The site on this PqqD family protein, from an Acidobacteriota bacterium, poses a problem of mixed chemistry. Its helices present leucines and a valine among arginines and carboxylates, with a strand and a loop alongside. A binder has to cover the nonpolar surface without stranding the neighbouring charges away from water.

Target sequence: MMAEISVQGHGPSTRRIRQSAQVVSSQLGDAGVLVHLRTNRIFEVNATGLRIWELAGQGRTLAEMEDTLRGEFDVEPARLRTELLDLVSELSREGLLETEGEN

Starting antibody Fv: VH: QVQLVQSGAEVKKPGASVKVSCKASGYTFEFSEMNWVRQAPGQGLEWMGLIVVYTGDTNYAQKLQGRVTMTTDTSTSTAYMELRSLRSDDTAVYYCARDIKDGTLAYWGQGTLVTVSS VL: DIQMTQSPSSLSASVGDRVTITCKASQNIGKYLGWYQQKPGKAPKRLIYSAKTLDSGVPSRFSGSGSGTEFTLTISNLQPEDFATYYCQQANSDPYTFGQGTKLEIK

Computed backbone of the complex, before any changes:
């Protein structure tokens, strides 16, 4: 039926994102600092980045995180998505975020 | 090492369809979006659209709406672009490209020549 | 749709020259502009993102400037490998339109 219809190339991912257990975070004003205890690397994040980090601690999918952020920030959807993906990719590459489960 | 490897060149007749593949490696494909850009011979670059891999949402250039479908297969880290009802002016090199940092296109596939002729 | 207008459309220059390519947006796009280089038969290569930031591995003789609606790519001390076609692209809002290109030819 045309009604099934959120026709998409591929359905939303069910894979959840979580914080690495080897990272500690501290809030500094509106911003945050993430420290990877194993590599001793230090990462600064702005207010948006700290919020992304917090949402990752709640076991959300990337789509759920994006939806929440869209409700909290008055920013163009495409801009928000680009910033979210850039940060998630960077934090994953550096071992601060992990994924779990299957698609 | 990020790589985007596309399927080979195709020759099509007007009215046919073409489906170009783009296999990604070196990054977490699911947490990304994939752009498609084409370039007619001797012409500039034309953005065709994108697909957000983790939602499946697509956004197509208005002139292609109704003729293009972009999909992904996360199990093989592959993006697809299908263009239907081909016309001679669809002859072009088709690129997949990944945006990083600010939405600009950091990594490009090698391109797929699609020739539409009678 | 945001139109991106490059000037000039083509340009002849000599090795060692300094050249400037301009890109104008029909709307304010902030800093969300990329510059690309393309050689015949090859995919485009990103040179600059966010208007002014050099991509990894791009020689420092390339620089970008501008914000809002007017942007400039400058190539100092032009080298033989710099003769190519250059494109700008806005990344502020979809559709992510390109300029029409500037062909840089050897004099």
């Amino acid at each position: 039926m045309m009604a099934e219809i959120s026709v998409q190339g591929h359905g939303p991912s069910t894979r959840r994102i979580r914080q690495s257990a080897q990272v500690v975070s501290s809030q500094l004003g509106d911003a945050g600092v993430l420290v990877h205890l194993r590599t001793n690397r230090i990462f600064e994040v702005n207010a948006t980045g700290l919020r992304i980090w917090e949402l990752a601690g709640q076991g959300r999918t990337l789509a759920e995180m994006e939806d929440t952020l869209r409700g909290e920030f008055d920013v163009e959807p495409a801009r928000l998505r680009t910033e979210l993906l850039d940060l998630v990719s960077e934090l994953s590459r550096e071992g601060l975020l992990e994924t779990e489960g299957e698609n | 090492q990020v790589q985007l490897v596309q399927s080979g060149a195709e020759v099509k007749k007007p009215g046919a369809s073409v489906k170009v593949s783009c296999k990604a490696s070196g990054y977490t494909f699911e947490f990304s979006e994939m752009n498609w850009v084409r370039q007619a011979p001797g012409q500039g670059l034309e953005w065709m659209g994108l697909i957000v891999v983790y939602t499946g949402d697509t956004n197509y250039a208005q002139k292609l709406q109704g003729r293009v479908t972009m999909t992904t297969d996360t199990s093989t880290s592959t993006a697809y672009m299908e263009l239907r009802s081909l016309r001679s002016d669809d002859t072009a090199v088709y690129y997949c490209a990944r945006d990083i940092k600010d939405g600009t296109l950091a990594y490009w596939g090698q391109g797929t020549l699609v020739t539409v002729s009678s | 749709d945001i139109q991106m207008t490059q000037s000039p459309s083509s340009l002849s220059a000599s090795v060692g020259d300094r050249v400037t390519i301009t890109c104008k947006a029909s709307q304010n796009i902030g800093k969300y502009l990329g510059w690309y280089q393309q050689k015949p038969g090859k995919a485009p290569k990103r040179l600059i993102y966010s208007a002014k930031t050099l991509d990894s591995g791009v020689p420092s003789r390339f620089s970008g400037s501008g914000s809002g609606t007017e942007f400039t790519l400058t190539i100092s001390n032009l080298q033989p490998e710099d003769f190519a076609t250059y494109y700008c692209q806005q990344a502020n809002s979809d559709p992510y339109t390109f300029g029409q290109g500037t062909k840089l030819e050897i004099k």

All structures and binding outcomes here were predicted, not measured. Numbering runs sequentially along each chain rather than by an antibody scheme. Binder residues are marked VH or VL, and unmarked residues belong to the target.

## Trial 1: VH Y54R/D57E/G103K

The binder with VH Y54R/D57E/G103K was predicted to bind far more weakly than the starting design, and no reliable pose emerged. VH Tyr54, in CDR-H2, had lain against Leu62, Ala63, Glu66, Arg81 and Leu85, hydrogen bonding to Glu66 and, backbone to backbone, to Ser13. VH Asp57 had no persistent contact, and VH Gly103 only grazed Thr82. Exchanging a well-packed ring for a flexible cation was the likeliest cause, though the mutations were not separated.

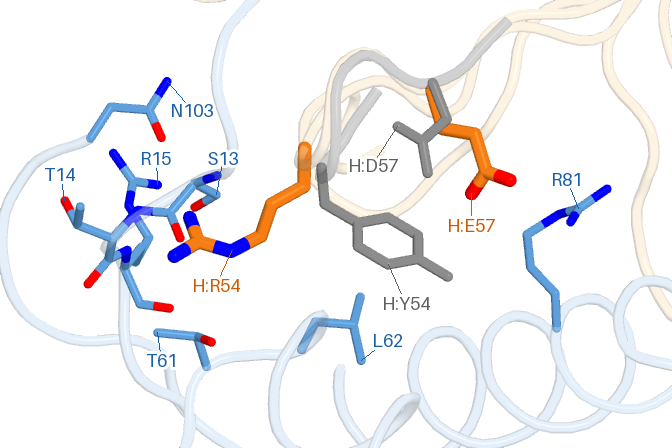
VH Y54R and D57E are overlaid on the earlier pose near Ser13, Arg15, Leu62 and Arg81, with old side chains gray, new ones orange and target residues blue. Only one of the repeated predictions is pictured each time, with dashes for its possible hydrogen bonds; the text goes by what most predictions agree on, which may be fewer bonds.

## Trial 2: VH V52E

VH V52E sharply weakened predicted affinity, leaving the binder without a dependable placement. VH Val52, in CDR-H2, had packed against Arg81. A glutamate beside an arginine sounds attractive, but VH Glu33 already paired with Arg81, and a second carboxylate may have paid to shed its water with little in return.

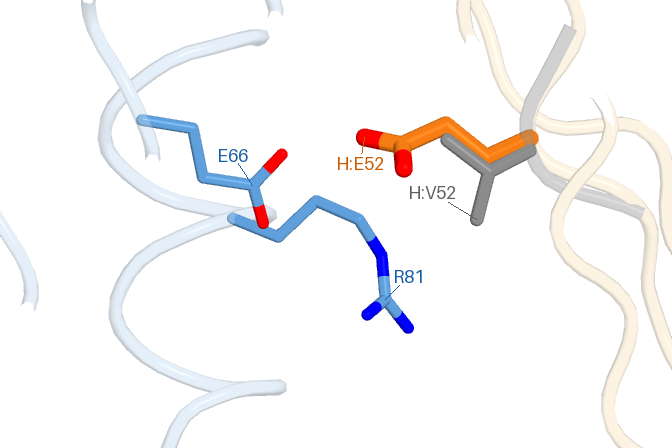
VH V52E is overlaid on the earlier pose beside Glu66 and Arg81.

## Trial 3: VH V52L/G103D with VL Y96D

With VH V52L/G103D and VL Y96D present, modelled binding appeared greatly diminished, and the pose became uncertain. Leucine kept VH position 52 nonpolar but altered the shape that had met Arg81. The aspartates put charge where VH Gly103 had skimmed Thr82 and VL Tyr96 had skimmed Ala78 and Arg81. Crowding or buried charge could each have been responsible.

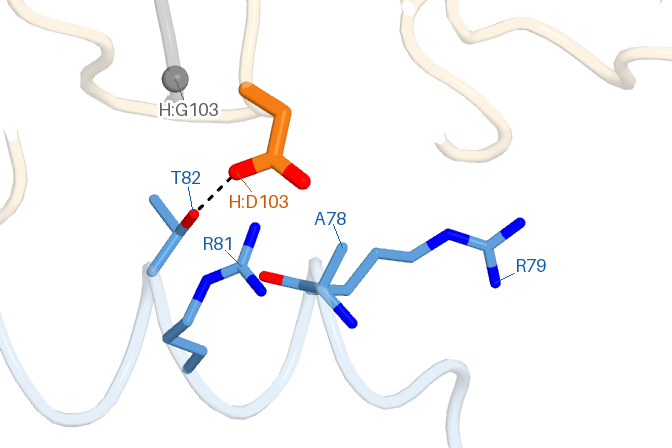
VH G103D is shown with Ala78, Arg79, Arg81 and Thr82.

## Trial 4: VH F31S

When VH F31S went into the binder, predicted affinity fell steeply and no convincing complex formed. VH Phe31, in CDR-H1, had rested on Ile17, Leu62, Val88 and Thr99, a largely nonpolar patch where strands meet helices. Serine is small and polar, so it presumably left that patch uncovered.

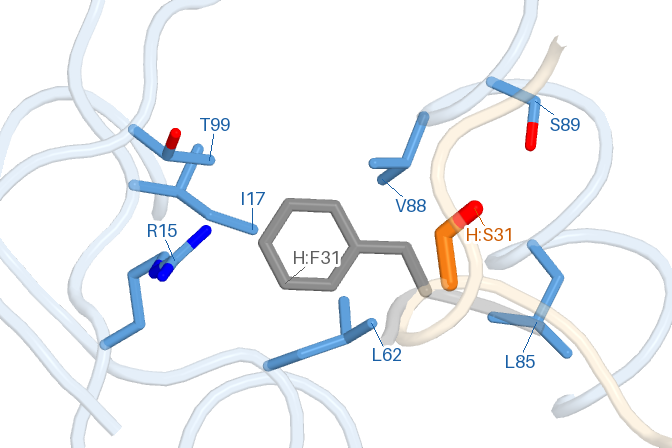
VH F31S is overlaid on the earlier pose among Ile17, Leu62, Val88 and Thr99.

## Trial 5: VH E33D/G56R with VL A91Y

The binder with VH E33D/G56R and VL A91Y fell far short of the best design so far in predicted binding, with no trustworthy pose. VH Glu33 had packed on Arg81 and Leu85 and formed a salt bridge with Arg81; aspartate offered the same charge with less reach. The other mutations added bulk where VH Gly56 had brushed Gly9 and His10 and where the backbone of VL Ala91 had hydrogen bonded to Arg79. The loss could not be assigned to any one of them.

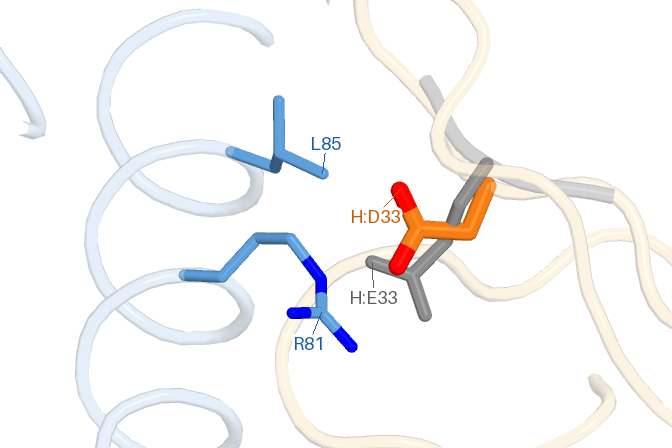
VH E33D is overlaid on the earlier pose next to Arg81 and Leu85.

## Trial 6: VH Y54R/G56R/D102H

VH Y54R/G56R/D102H greatly reduced computed affinity, and the binding mode was unresolved. The VH Tyr54 ring was again removed, and two arginines entered CDR-H2 near a surface already bearing Arg15 and Arg81, so repulsion may have compounded lost packing. VH Asp102, in CDR-H3, had bonded to Arg79 through its backbone, which histidine could in principle also do.

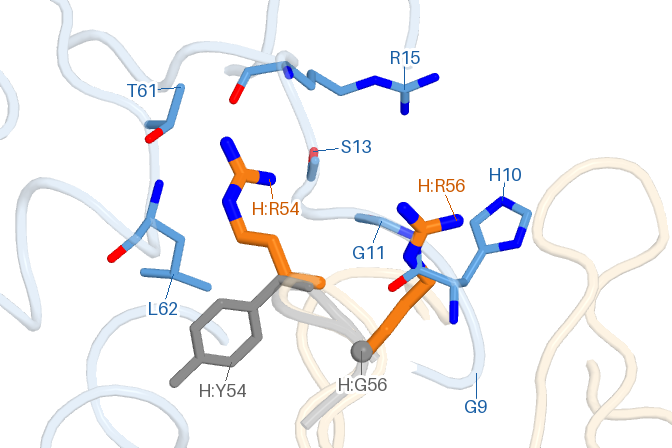
VH Y54R and G56R are overlaid on the earlier pose near Gly9, His10, Ser13, Arg15 and Leu62.

## Trial 7: VH K101F

In the presence of VH K101F, predicted binding appeared much poorer, and the binder could not be placed with confidence. VH Lys101 had hydrogen bonded to Asp86 through its backbone, so that contact alone did not explain the result. Perhaps lysine's charge suited the acidic surroundings, or the ring disturbed CDR-H3.

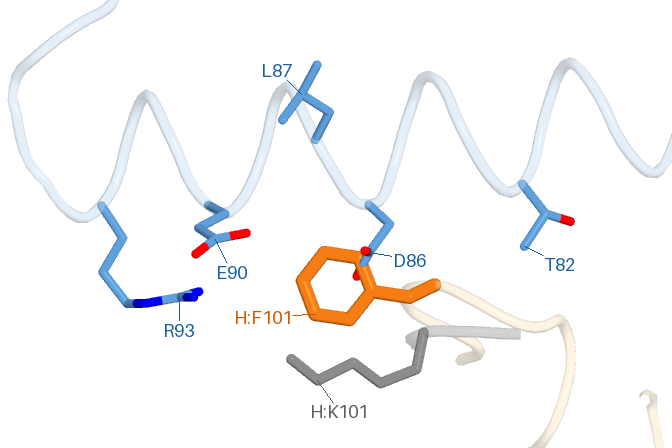
VH K101F is overlaid on the earlier pose near Thr82, Asp86 and Glu90.

## Trial 8: VH Y54W

Putting in VH Y54W lowered expected affinity drastically and left the pose in doubt. Tryptophan is aromatic and can donate a hydrogen bond, but it is broader than tyrosine and holds its donor elsewhere. It probably could not fit among Leu62, Ala63, Arg81 and Leu85 while still reaching Glu66.

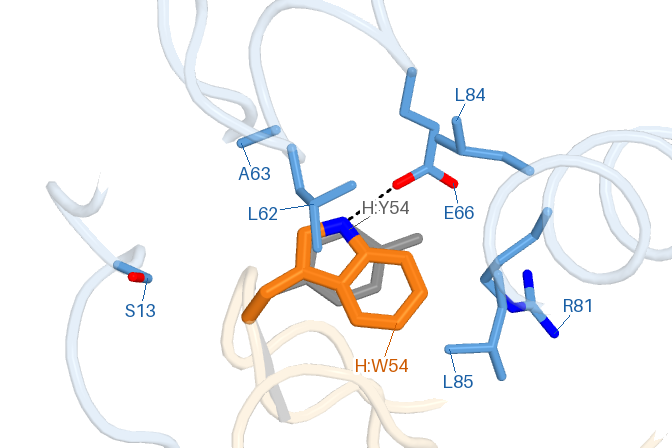
VH Y54W is shown with Leu62, Ala63, Glu66, Arg81 and Leu85.

## Trial 9: VH E33M

The binder with VH E33M roughly matched the best design so far in predicted binding, and the mutation was not kept. Methionine preserved the packing of CDR-H1 on Arg81 and Leu85 but gave up the salt bridge. This suggested that reach and packing mattered more than charge here, or that easier burial of methionine offset the lost ion pair.

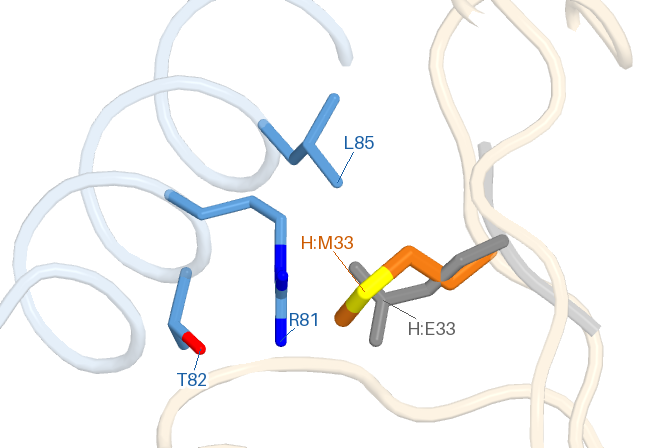
VH E33M is shown with Arg81, Thr82 and Leu85.

## Trial 10: VH Y54F

VH Y54F weakened predicted affinity, less severely than tryptophan had, though its pose too was unreliable. Phenylalanine retained the ring and lacked only the hydroxyl that had bonded to Glu66. The comparison suggested that this hydrogen bond contributed, and that a ring of the original size preserved part of the benefit.

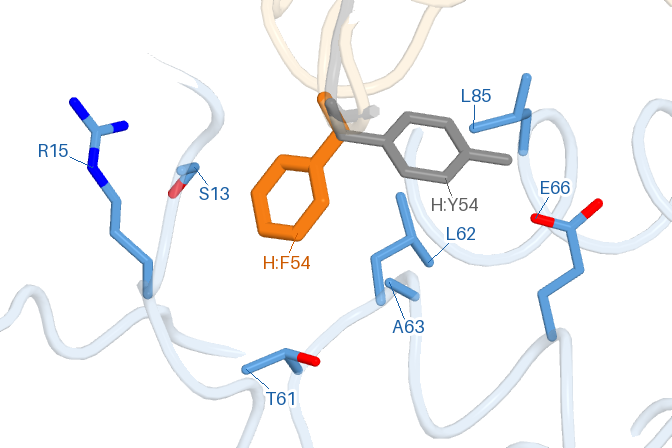
VH Y54F is shown with Ser13, Leu62, Ala63, Glu66 and Leu85.

## Trial 11: VH Y54G

With VH Y54G, modelled binding appeared severely diminished, and no credible arrangement was found. Glycine could in principle keep the backbone bond to Ser13, but it offered nothing to Glu66 or the leucines and probably loosened the loop. Taken together, the variants at this position pointed to a need for both tyrosine's shape and its hydroxyl.

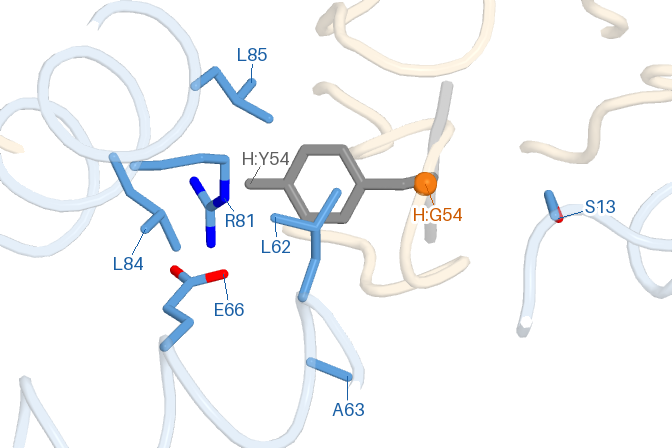
VH Y54G is shown with Ser13, Leu62, Glu66, Arg81 and Leu85.

## Trial 12: VH F31I/S32D with VL Y32R

When VH F31I/S32D and VL Y32R were introduced, predicted affinity dropped a long way and the pose was no longer well defined. Isoleucine lacked the broad face that VH Phe31 had laid on the Ile17 patch. Aspartate put a charge where VH Ser32 had grazed Leu85, and arginine replaced the VL Tyr32 ring that had packed on Arg79, inviting repulsion. Each was a plausible liability, and none was isolated.

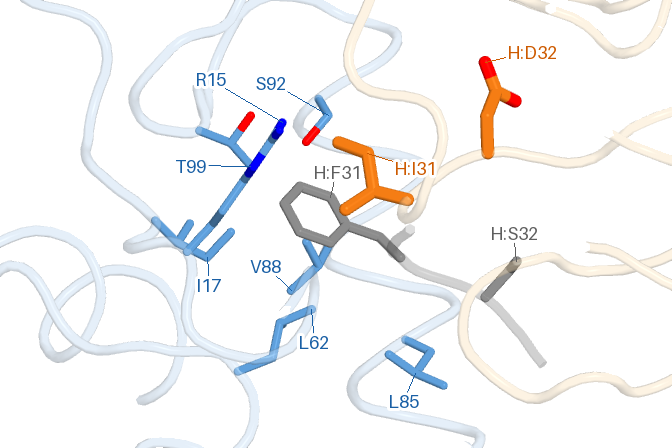
VH F31I and S32D are shown with Ile17, Leu62, Leu85, Val88 and Thr99.

## Trial 13: VH I100L

The binder with VH I100L was predicted to outbind the starting design and became the best design so far. Like the isoleucine before it, VH Leu100 only just reached Asp86, so its own contacts did not explain the gain. Elsewhere, VH Arg98 acquired a hydrogen bond to Ser89. Moving the side chain's branch away from the backbone may have let CDR-H3 settle differently.

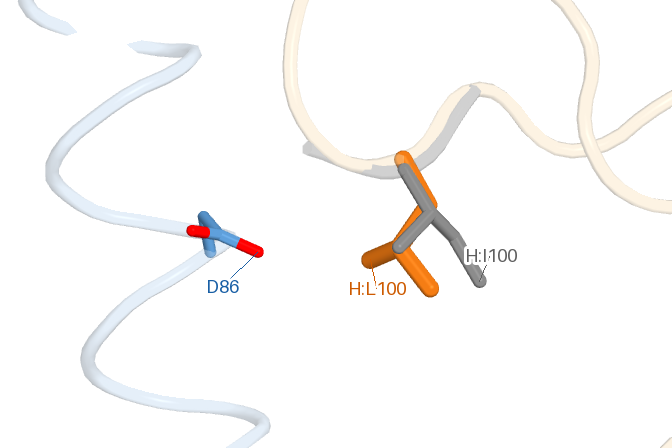
VH I100L is shown beside Asp86.

## Trial 14: VH R98H with VL Y32L/N92A

VH R98H with VL Y32L/N92A, added to the VH I100L design, weakened computed affinity substantially. The shorter VH His98 lost the bond to Ser89 and found no lasting partner. VL Leu32 merely grazed Arg79, where tyrosine had packed against it. VL Asn92 had by then been touching Arg79 only lightly, and alanine brushed Glu76 instead. Loosening the hold on both Ser89 and Arg79 probably accounted for the decline, in unknown shares.

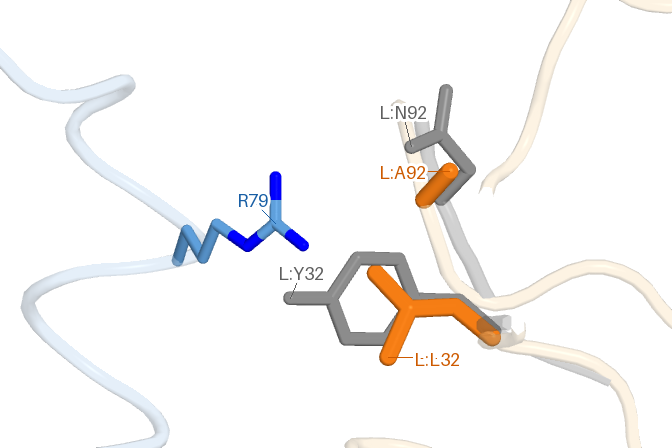
VL Y32L and N92A are shown with Arg79.

## Trial 15: VH G56N

In the presence of VH G56N, predicted binding appeared essentially unaffected, so glycine stayed. VH Gly56 had lightly touched Gly9 and His10, whereas asparagine hydrogen bonded to the backbone of His10 and Gly11. Bonds to a glycine-rich loop may only repay the cost of ordering it and displacing water.

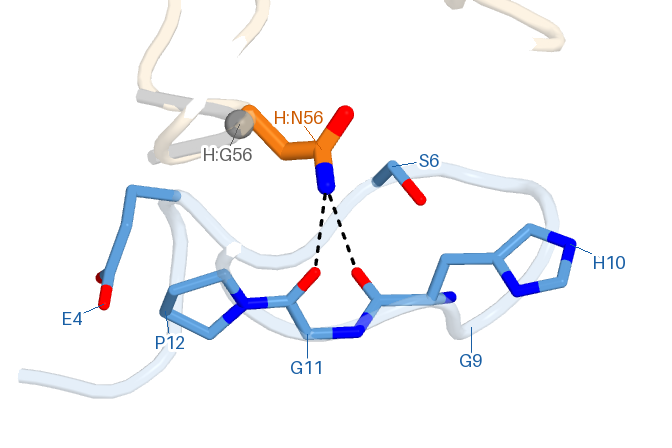
VH G56N is shown with Gly9, His10, Gly11 and Pro12.

## Trial 16: VH T28I/T55N with VL D94E

When VH T28I/T55N and VL D94E were put into the best design so far, predicted affinity rose, and all were kept. VH Thr28 had only skimmed Ser92, while isoleucine packed on Thr99, beside the patch under VH Phe31. VL Asp94, in CDR-L3, had lacked a stable partner, but the longer glutamate formed a salt bridge with Arg81. VH Asn55 lightly touched Pro12 and Glu66, giving up threonine's faint contacts with His10, Gly11 and Ala63. The new packing and ion pair were plausible sources of the gain, but neither was tested alone.

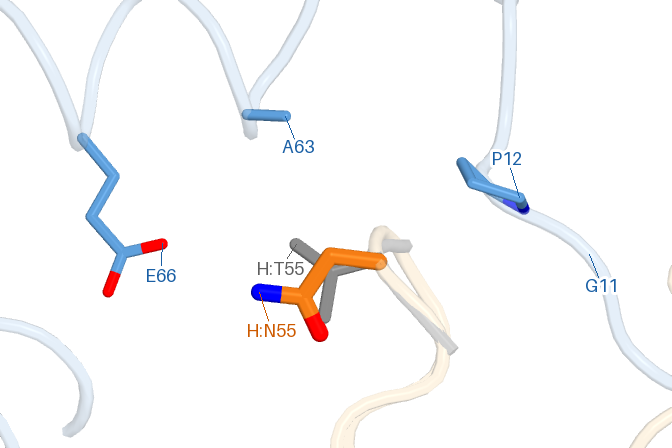
VH T55N is shown with Gly11, Pro12, Ala63 and Glu66.

## The resulting design

The best design overall carried VH T28I/T55N/I100L and VL D94E. It was predicted to bind far better than the start, with moderate confidence in the modelled interface.

Final sequence: VH: QVQLVQSGAEVKKPGASVKVSCKASGYIFEFSEMNWVRQAPGQGLEWMGLIVVYNGDTNYAQKLQGRVTMTTDTSTSTAYMELRSLRSDDTAVYYCARDLKDGTLAYWGQGTLVTVSS VL: DIQMTQSPSSLSASVGDRVTITCKASQNIGKYLGWYQQKPGKAPKRLIYSAKTLDSGVPSRFSGSGSGTEFTLTISNLQPEDFATYYCQQANSEPYTFGQGTKLEIK

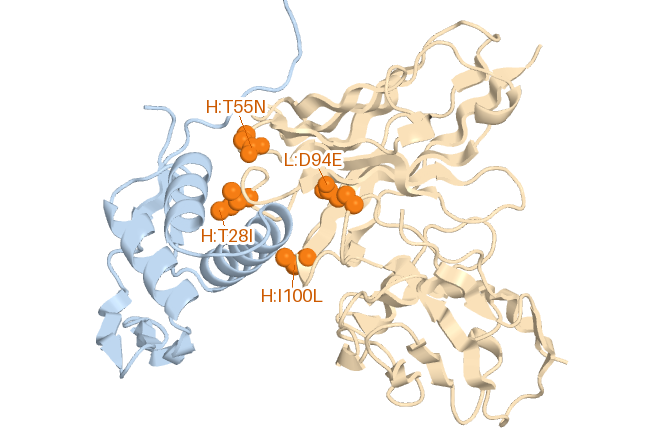
The whole final complex is shown with the target pale blue, the binder pale orange and the side chains that differ from the start as orange spheres.

## What this target wants

The predictions favored two aromatic anchors: phenylalanine at VH 31, covering Ile17, Leu62, Val88 and Thr99, and tyrosine at VH 54, packing between the helices with its hydroxyl on Glu66. They supported a small nonpolar valine at VH 52, a long side chain at VH 33, either glutamate or methionine, and lysine and leucine at VH 101 and 100.

Around that core, the favored design paired VH Glu30 with Arg15, VH Arg98 with Ser89, VL Glu94 with Arg81, and VL Tyr32 and VL Asn92 with Arg79, while VH Ile28 extended the packing. These preferences were less certain, since none was tested singly. VH Asp102 ended with its backbone bonded to Asp86 and its charge close by, a possible remaining strain.

The predictions argued against replacing VH Tyr54, even with another aromatic, and against serine at VH 31, a carboxylate at VH 52 or phenylalanine at VH 101. A nearby opposite charge or an extra hydrogen bond did not guarantee better modelled binding. The predicted gains came from modest changes at the margins that left the anchors in place.